Client: The target is 5-carboxymethyl-2-hydroxymuconate delta-isomerase from Pseudomonadota: MPHFIVEATENLREDVDWQPLFSQVHDYLASTGIFPLGGIRSRVHWVDVYRMADGKEDDAFVHITLKIGAGRCADSLKPVGEQVFRILTDFFTPLFEKRYFALSFEIAELHPTLNFKKNNVHLRFKK

The starting nanobody, numbered sequentially, is: QVQLQESGGGLVQPGGSLRLSCAASGTIVSDSIMGWYRQAPGKERELVASIVWNGRKFYAESVEGRFTISRDNVKNTLYLQMNSLKPEDTAMYYCRDILDDSWGQGTQVTVSS

Folding the sequences together gives this model.
Amino acid sequence: MPHFIVEATENLREDVDWQPLFSQVHDYLASTGIFPLGGIRSRVHWVDVYRMADGKEDDAFVHITLKIGAGRCADSLKPVGEQVFRILTDFFTPLFEKRYFALSFEIAELHPTLNFKKNNVHLRFKK
Amino acid sequence: QVQLQESGGGLVQPGGSLRLSCAASGTIVSDSIMGWYRQAPGKERELVASIVWNGRKFYAESVEGRFTISRDNVKNTLYLQMNSLKPEDTAMYYCRDILDDSWGQGTQVTVSS
Repeated sequence: MPHFIVEATENLREDVDWQPLFSQVHDYLASTGIFPLGGIRSRVHWVDVYRMADGKEDDAFVHITLKIGAGRCADSLKPVGEQVFRILTDFFTPLFEKRYFALSFEIAELHPTLNFKKNNVHLRFKK
Repeated sequence: QVQLQESGGGLVQPGGSLRLSCAASGTIVSDSIMGWYRQAPGKERELVASIVWNGRKFYAESVEGRFTISRDNVKNTLYLQMNSLKPEDTAMYYCRDILDDSWGQGTQVTVSS
């Protein structure tokens, strides 16, 4: 049940069309054969109170966490993380060319046992 | 039921090329996520390339620039064009319908050193 969680500074609100990024990330994650398509969910949390560096410029950041079920080893996830980050860097290249901008990405695990879920979106993809 | 049949494997010299085919029935390759996997002796099966219904393609870093995944929607067939083959590409290659979780039987690719 992957959660693709974007934290983005409010000064980017008019600069990014998120749906193409989400489409590409969802397609990739499903294409790995690891993550059922019906479980993948993406969102942007806008950050309206923030500070970057010395606070003197109109700097921006995006920090992204891919939160996934526990129990996979880091070696199997490293290619996933590297490919997702390549999608991110390619997508945000125009922003890096126009402003000071910080992009970061990490994979985090859901709690191995205290993880409760019910999701009937999976039924849309049963044959 | 989904049935996948690979062909096109064989023995090839380093630097050579091969094209693998995967004939599909019981699924429409352009409506699914299709992938090629490989398994070398003593290693885990690994994803080599995948293609999504919308035509987006993804490659393992070890093959990017050398391999090309494609499909023919009329023939309902998935392809893997393998160029600049190396001894480390020697493996059994499998076609998979990733959404359905169906596998072919595999075709052997051997790159002689």

Consultant: All structures and binding outcomes here are computed predictions, not experimental measurements.

Client: The first trial makes binder substitutions D31→E in CDR1, and S50→P and W53→S in CDR2. D31 has no stable contact, S50 hydrogen-bonds to target S31, and W53 rests on target L37.

Consultant: Predicted affinity increases, so this becomes the reference, the best design so far, on which later substitutions build. P50 sits against target S31, while E31 and S53 have no lasting contacts. Binder T27 loses its hydrogen bond to target K127, and binder I98 eases off target S31. This trial alone cannot apportion credit.

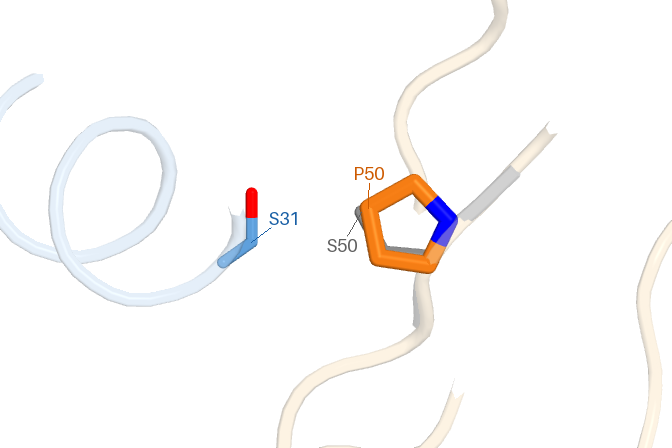
S50→P beside target S31, with the old side chain gray, the new one orange and target residues blue. Each close-up shows one of several predicted models, with close polar atoms joined by dashes; the text follows the consensus of the predictions, so the two can differ.

Client: What about V52→L in CDR2? The valine lies against target D27.

Consultant: The variant is predicted to bind far more weakly, and no reliable pose emerges. Leucine branches farther from the backbone than valine, which may fit poorly here.

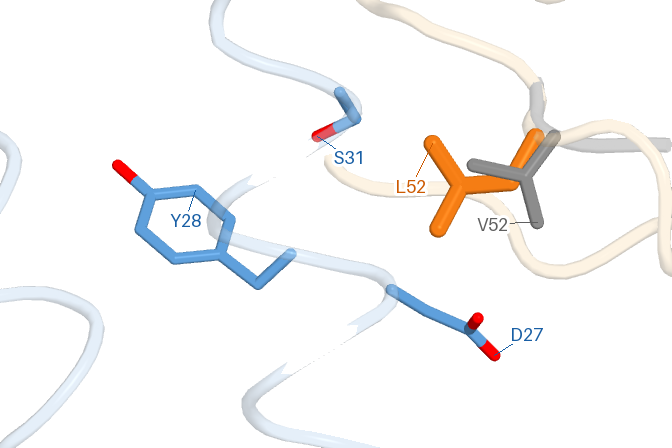
V52→L overlaid on the reference pose, with target D27, Y28 and S31.

Client: And Y59→L, where the CDR2 tyrosine only grazes target Q83?

Consultant: Predicted affinity is essentially unchanged, and the reference keeps tyrosine. Leucine makes no persistent contact, suggesting that the ring contributes little in this pose.

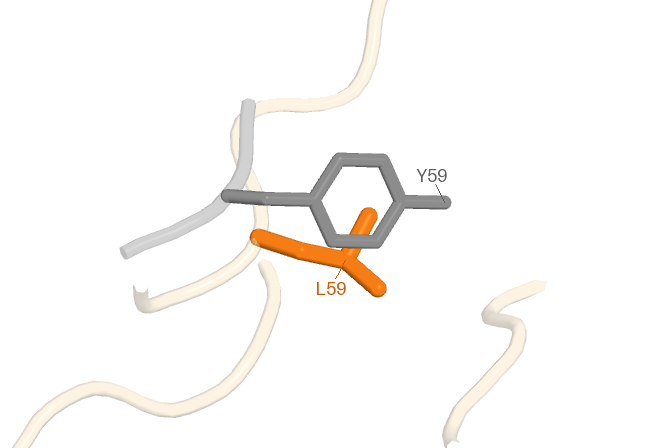
Y59→L, with no target residue near enough to draw.

Client: Its neighbor F58 packs against target D27 and Y28. What does F58→L do?

Consultant: It is computed to be strongly unfavorable. The binder can no longer be placed with confidence, perhaps because leucine cannot replace the broad ring against the target helix.

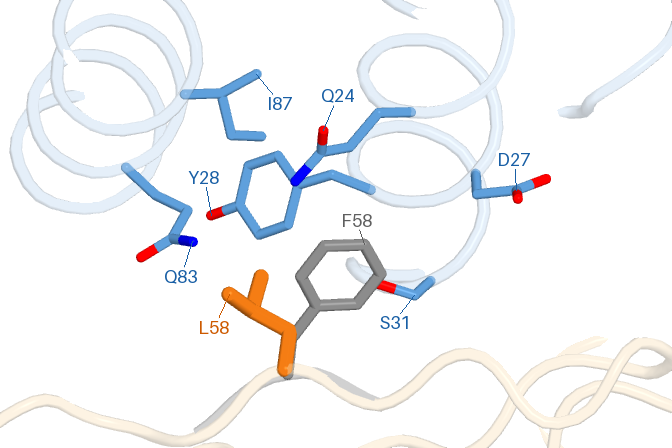
F58→L overlaid on the reference pose, with target residues including D27 and Y28.

Client: Next come I33→V in CDR1, V52→T, and I98→N in CDR3. I33 touches target A30 and S31, V52 meets target D27, and I98 brushes target A30, S31 and G33.

Consultant: Predicted affinity decreases sharply. V33 keeps only target S31, T52 still meets target D27, and N98 hydrogen-bonds to the target's S31 backbone and touches its G33. Binder F58 and Y59 gain contacts with target I87 and R86, respectively. Lost hydrophobic surface may outweigh these gains, but no substitution is isolated.

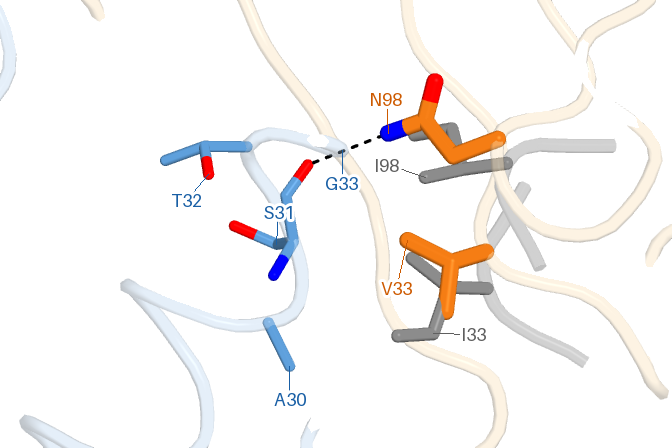
I98→N and I33→V with target A30, S31, T32 and G33.

Client: How does P50→Y fare, replacing the proline against target S31?

Consultant: This is expected to be a much weaker binder. It has no dependable pose, and tyrosine is probably too large for the space.

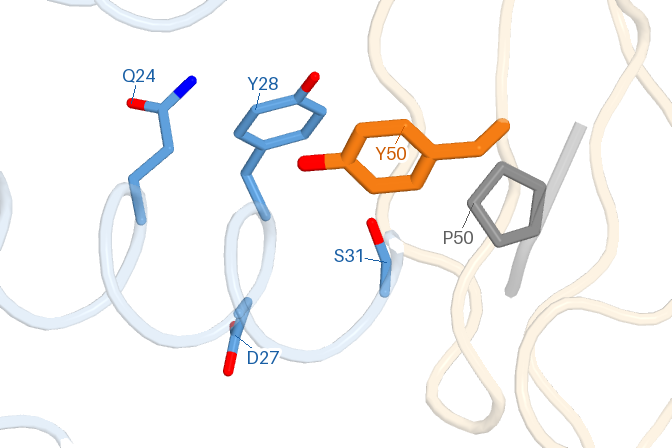
P50→Y with target Q24, D27, Y28 and S31.

Client: What about I33→T, N54→I and F58→R together? I33 contacts target A30 and S31, N54 in CDR2 hydrogen-bonds to target D27, and F58 covers target D27 and Y28.

Consultant: The combination is predicted to bind far worse, with no trustworthy placement. It makes two hydrophobic contact residues polar or charged and removes a hydrogen-bonding group, any of which could be responsible.

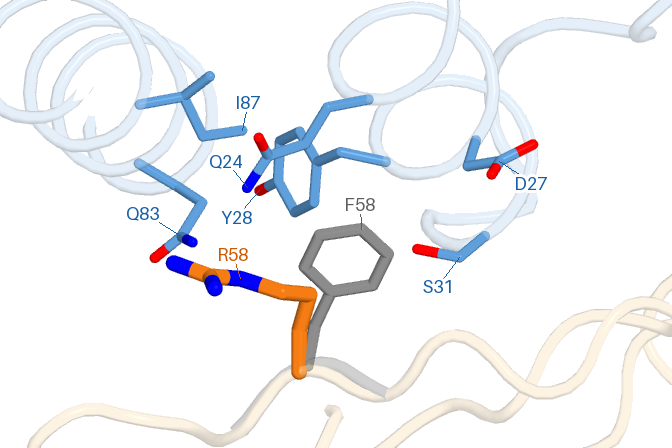
F58→R overlaid on the reference pose, with target residues including D27 and Y28.

Client: And I33→F alone, at that contact with target A30 and S31?

Consultant: Predicted affinity decreases. Phenylalanine keeps both contacts, binder Y37 gains a hydrogen bond to the target T32 backbone, and binder I98 settles against target S31. These contacts do not explain the decline.

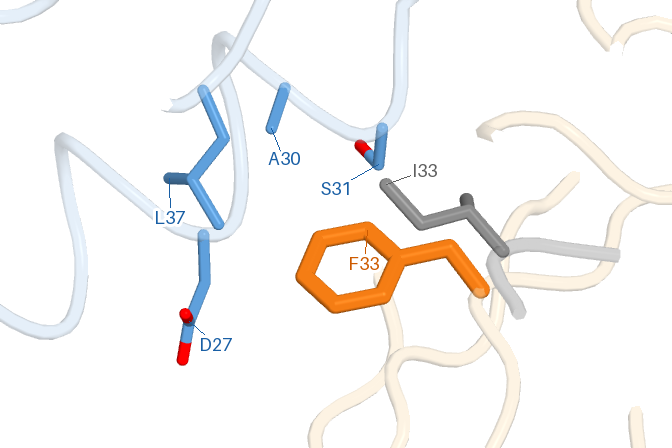
I33→F with target D27, A30, S31 and L37.

Client: The next trial is I98→V, where isoleucine lightly touches target A30, S31 and G33.

Consultant: That is computed to be favorable, and V98 joins the reference. Valine, one carbon smaller, makes the same glancing contacts, so the reason is unclear.

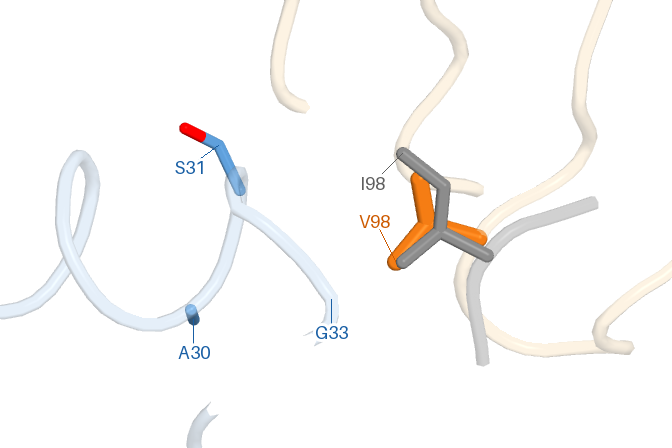
I98→V with target A30, S31 and G33.

Client: What about R56→Q in CDR2? Arginine hydrogen-bonds to target S23, leans on target Q24 and forms a salt bridge with target D27.

Consultant: The variant is predicted to bind more weakly. Glutamine touches and hydrogen-bonds to target Q24 only, and the pose shifts. Binder I33 moves to target D27, binder N54 loses its bond there, and binder Y37 and F58 gain contacts. Losing the charge pair plausibly contributes.

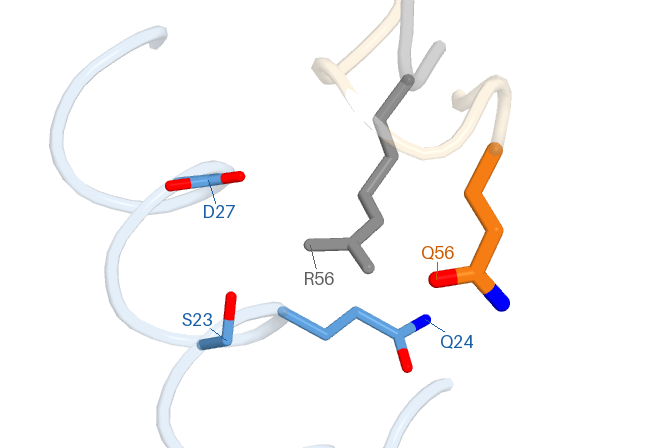
R56→Q with target S23, Q24 and D27.

Client: And P50→S, returning the proline against target S31 to the starting residue?

Consultant: It is expected to be a weaker binder. Serine regains its hydrogen bond to target S31, and binder D97 its salt bridge to target K127. Even so, this isolates proline as helpful, perhaps through compact packing or a stiffer backbone.

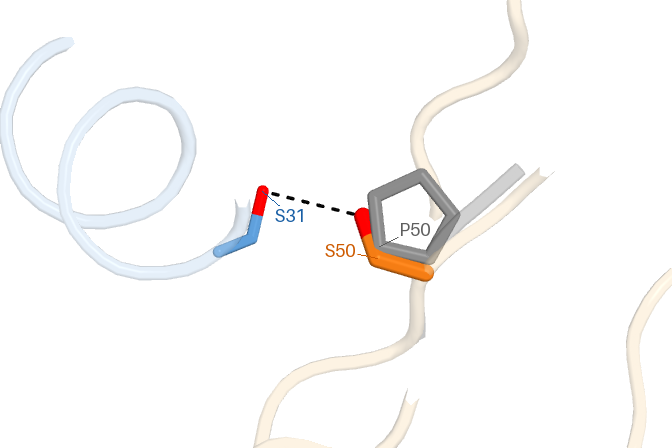
P50→S with target S31.

Client: What does V52→I do at the valine's contact with target D27?

Consultant: The design is predicted to bind more tightly and becomes the reference. Isoleucine reaches target Q24 as well as D27, and the pose shifts. Binder I33 trades target A30 and S31 for D27. Binder Y37 hydrogen-bonds to the target S31 backbone, and the binder's S53 backbone replaces N54 in bonding to target D27. Unlike leucine, isoleucine keeps valine's branch next to the backbone, which probably preserves the fit while adding reach.

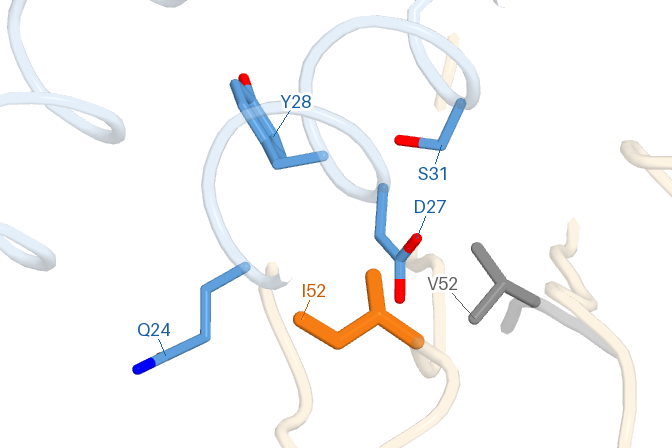
V52→I with target Q24, D27, Y28 and S31.

Client: In this pose, binder F58 contacts target Y28, Q83 and I87. How does F58→L fare here?

Consultant: Predicted affinity again decreases steeply. Leucine touches the same residues, so the ring's shape and area probably matter more than simply reaching them.

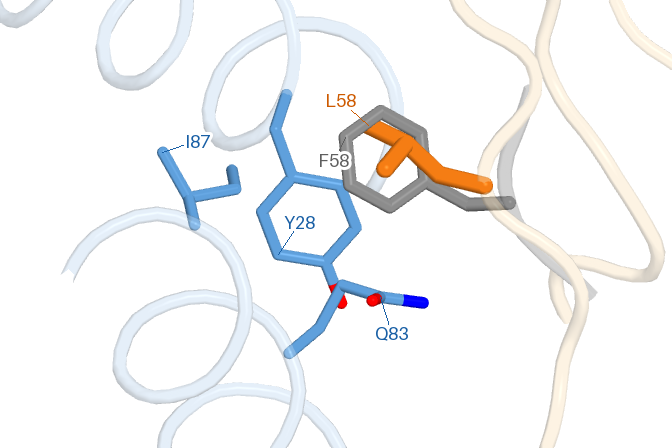
F58→L with target Y28, Q83 and I87.

Client: Consider F58→A, Y59→R and D100→A. F58 has those same partners, the Y59 backbone hydrogen-bonds to target Q83, and D100 in CDR3 skims target K127.

Consultant: Together they are computed to be highly unfavorable, leaving the pose uncertain. Losing the F58 ring is a likely cause given the leucine trials, though this combination cannot establish that.

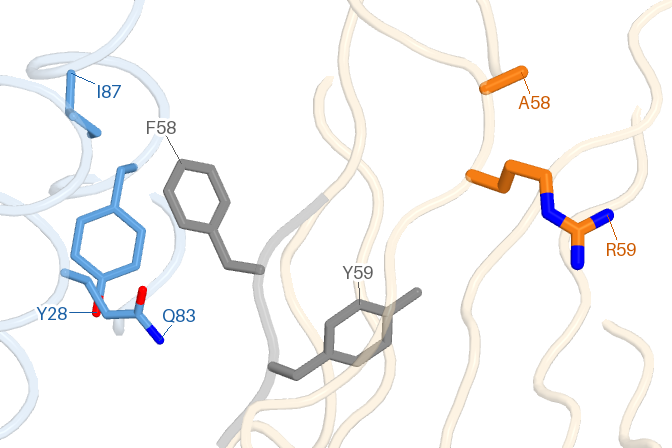
F58→A and Y59→R overlaid on the reference pose, with target Y28, Q83 and I87.

Client: And R56→Y? Arginine now hydrogen-bonds to target Q24, lies along target I87 and forms a salt bridge with target D90.

Consultant: This is predicted to bind much worse. Tyrosine touches target Q24 and hydrogen-bonds to target D90, while binder S53 loses its backbone bond to target D27. As with glutamine, a neutral hydrogen bond seems a poor replacement for a salt bridge.

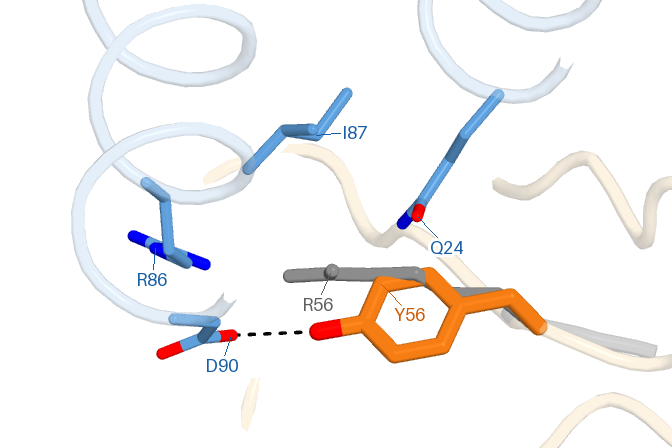
R56→Y with target Q24, R86, I87 and D90.

Client: What about I33→Y, I52→R and R96→L? I33 meets target D27, I52 meets target Q24 and D27, and R96 in CDR3 just reaches target A30, S31 and G33.

Consultant: The result is expected to be a far weaker binder, with no convincing pose. Two larger side chains may crowd the target helix, but the individual effects cannot be separated.

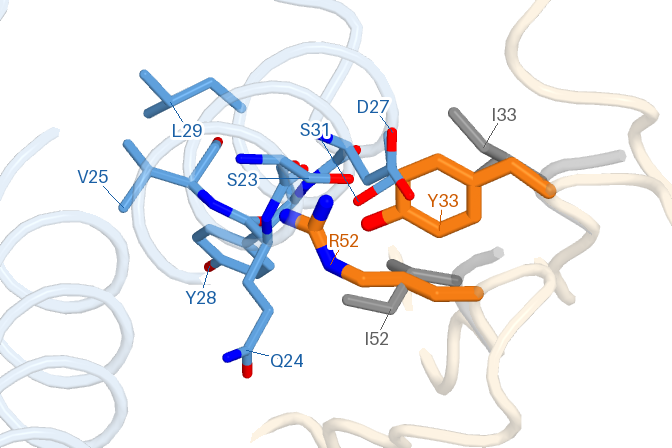
I52→R and I33→Y overlaid on the reference pose, with target residues including Q24, D27, Y28 and S31.

Client: Which design is best overall?

Consultant: The one carrying D31→E, S50→P, V52→I, W53→S and I98→V. It has a confidently modelled interface and is predicted to bind far better than the start: QVQLQESGGGLVQPGGSLRLSCAASGTIVSESIMGWYRQAPGKERELVAPIISNGRKFYAESVEGRFTISRDNVKNTLYLQMNSLKPEDTAMYYCRDVLDDSWGQGTQVTVSS

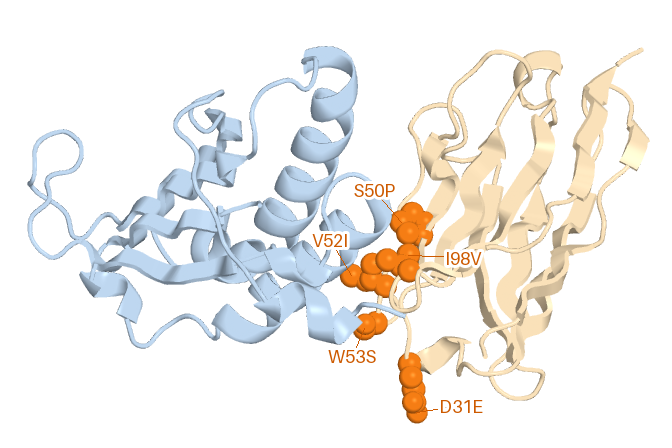
The final complex, with the target pale blue, the binder pale orange and side chains that differ from the start as orange spheres.

Client: What does this target want from a binder?

Consultant: The predictions favor a closely fitted CDR2 against the target's helices. That means an aromatic F58 on target Y28, Q83 and I87, a positive R56 paired with target D90, a beta-branched hydrophobic I52 against target Q24 and D27, and a compact P50 on target S31. Nearby, they favor modest aliphatic side chains, binder I33 and V98, while binder position 59 tolerates leucine in the earlier pose.

They disfavor leucine at binder positions 52 and 58, bulky rings at 33 and 50, and neutral replacements at 56. Extra hydrogen bonds alone do not ensure higher predicted affinity; side-chain shape and well-placed charge appear to matter more.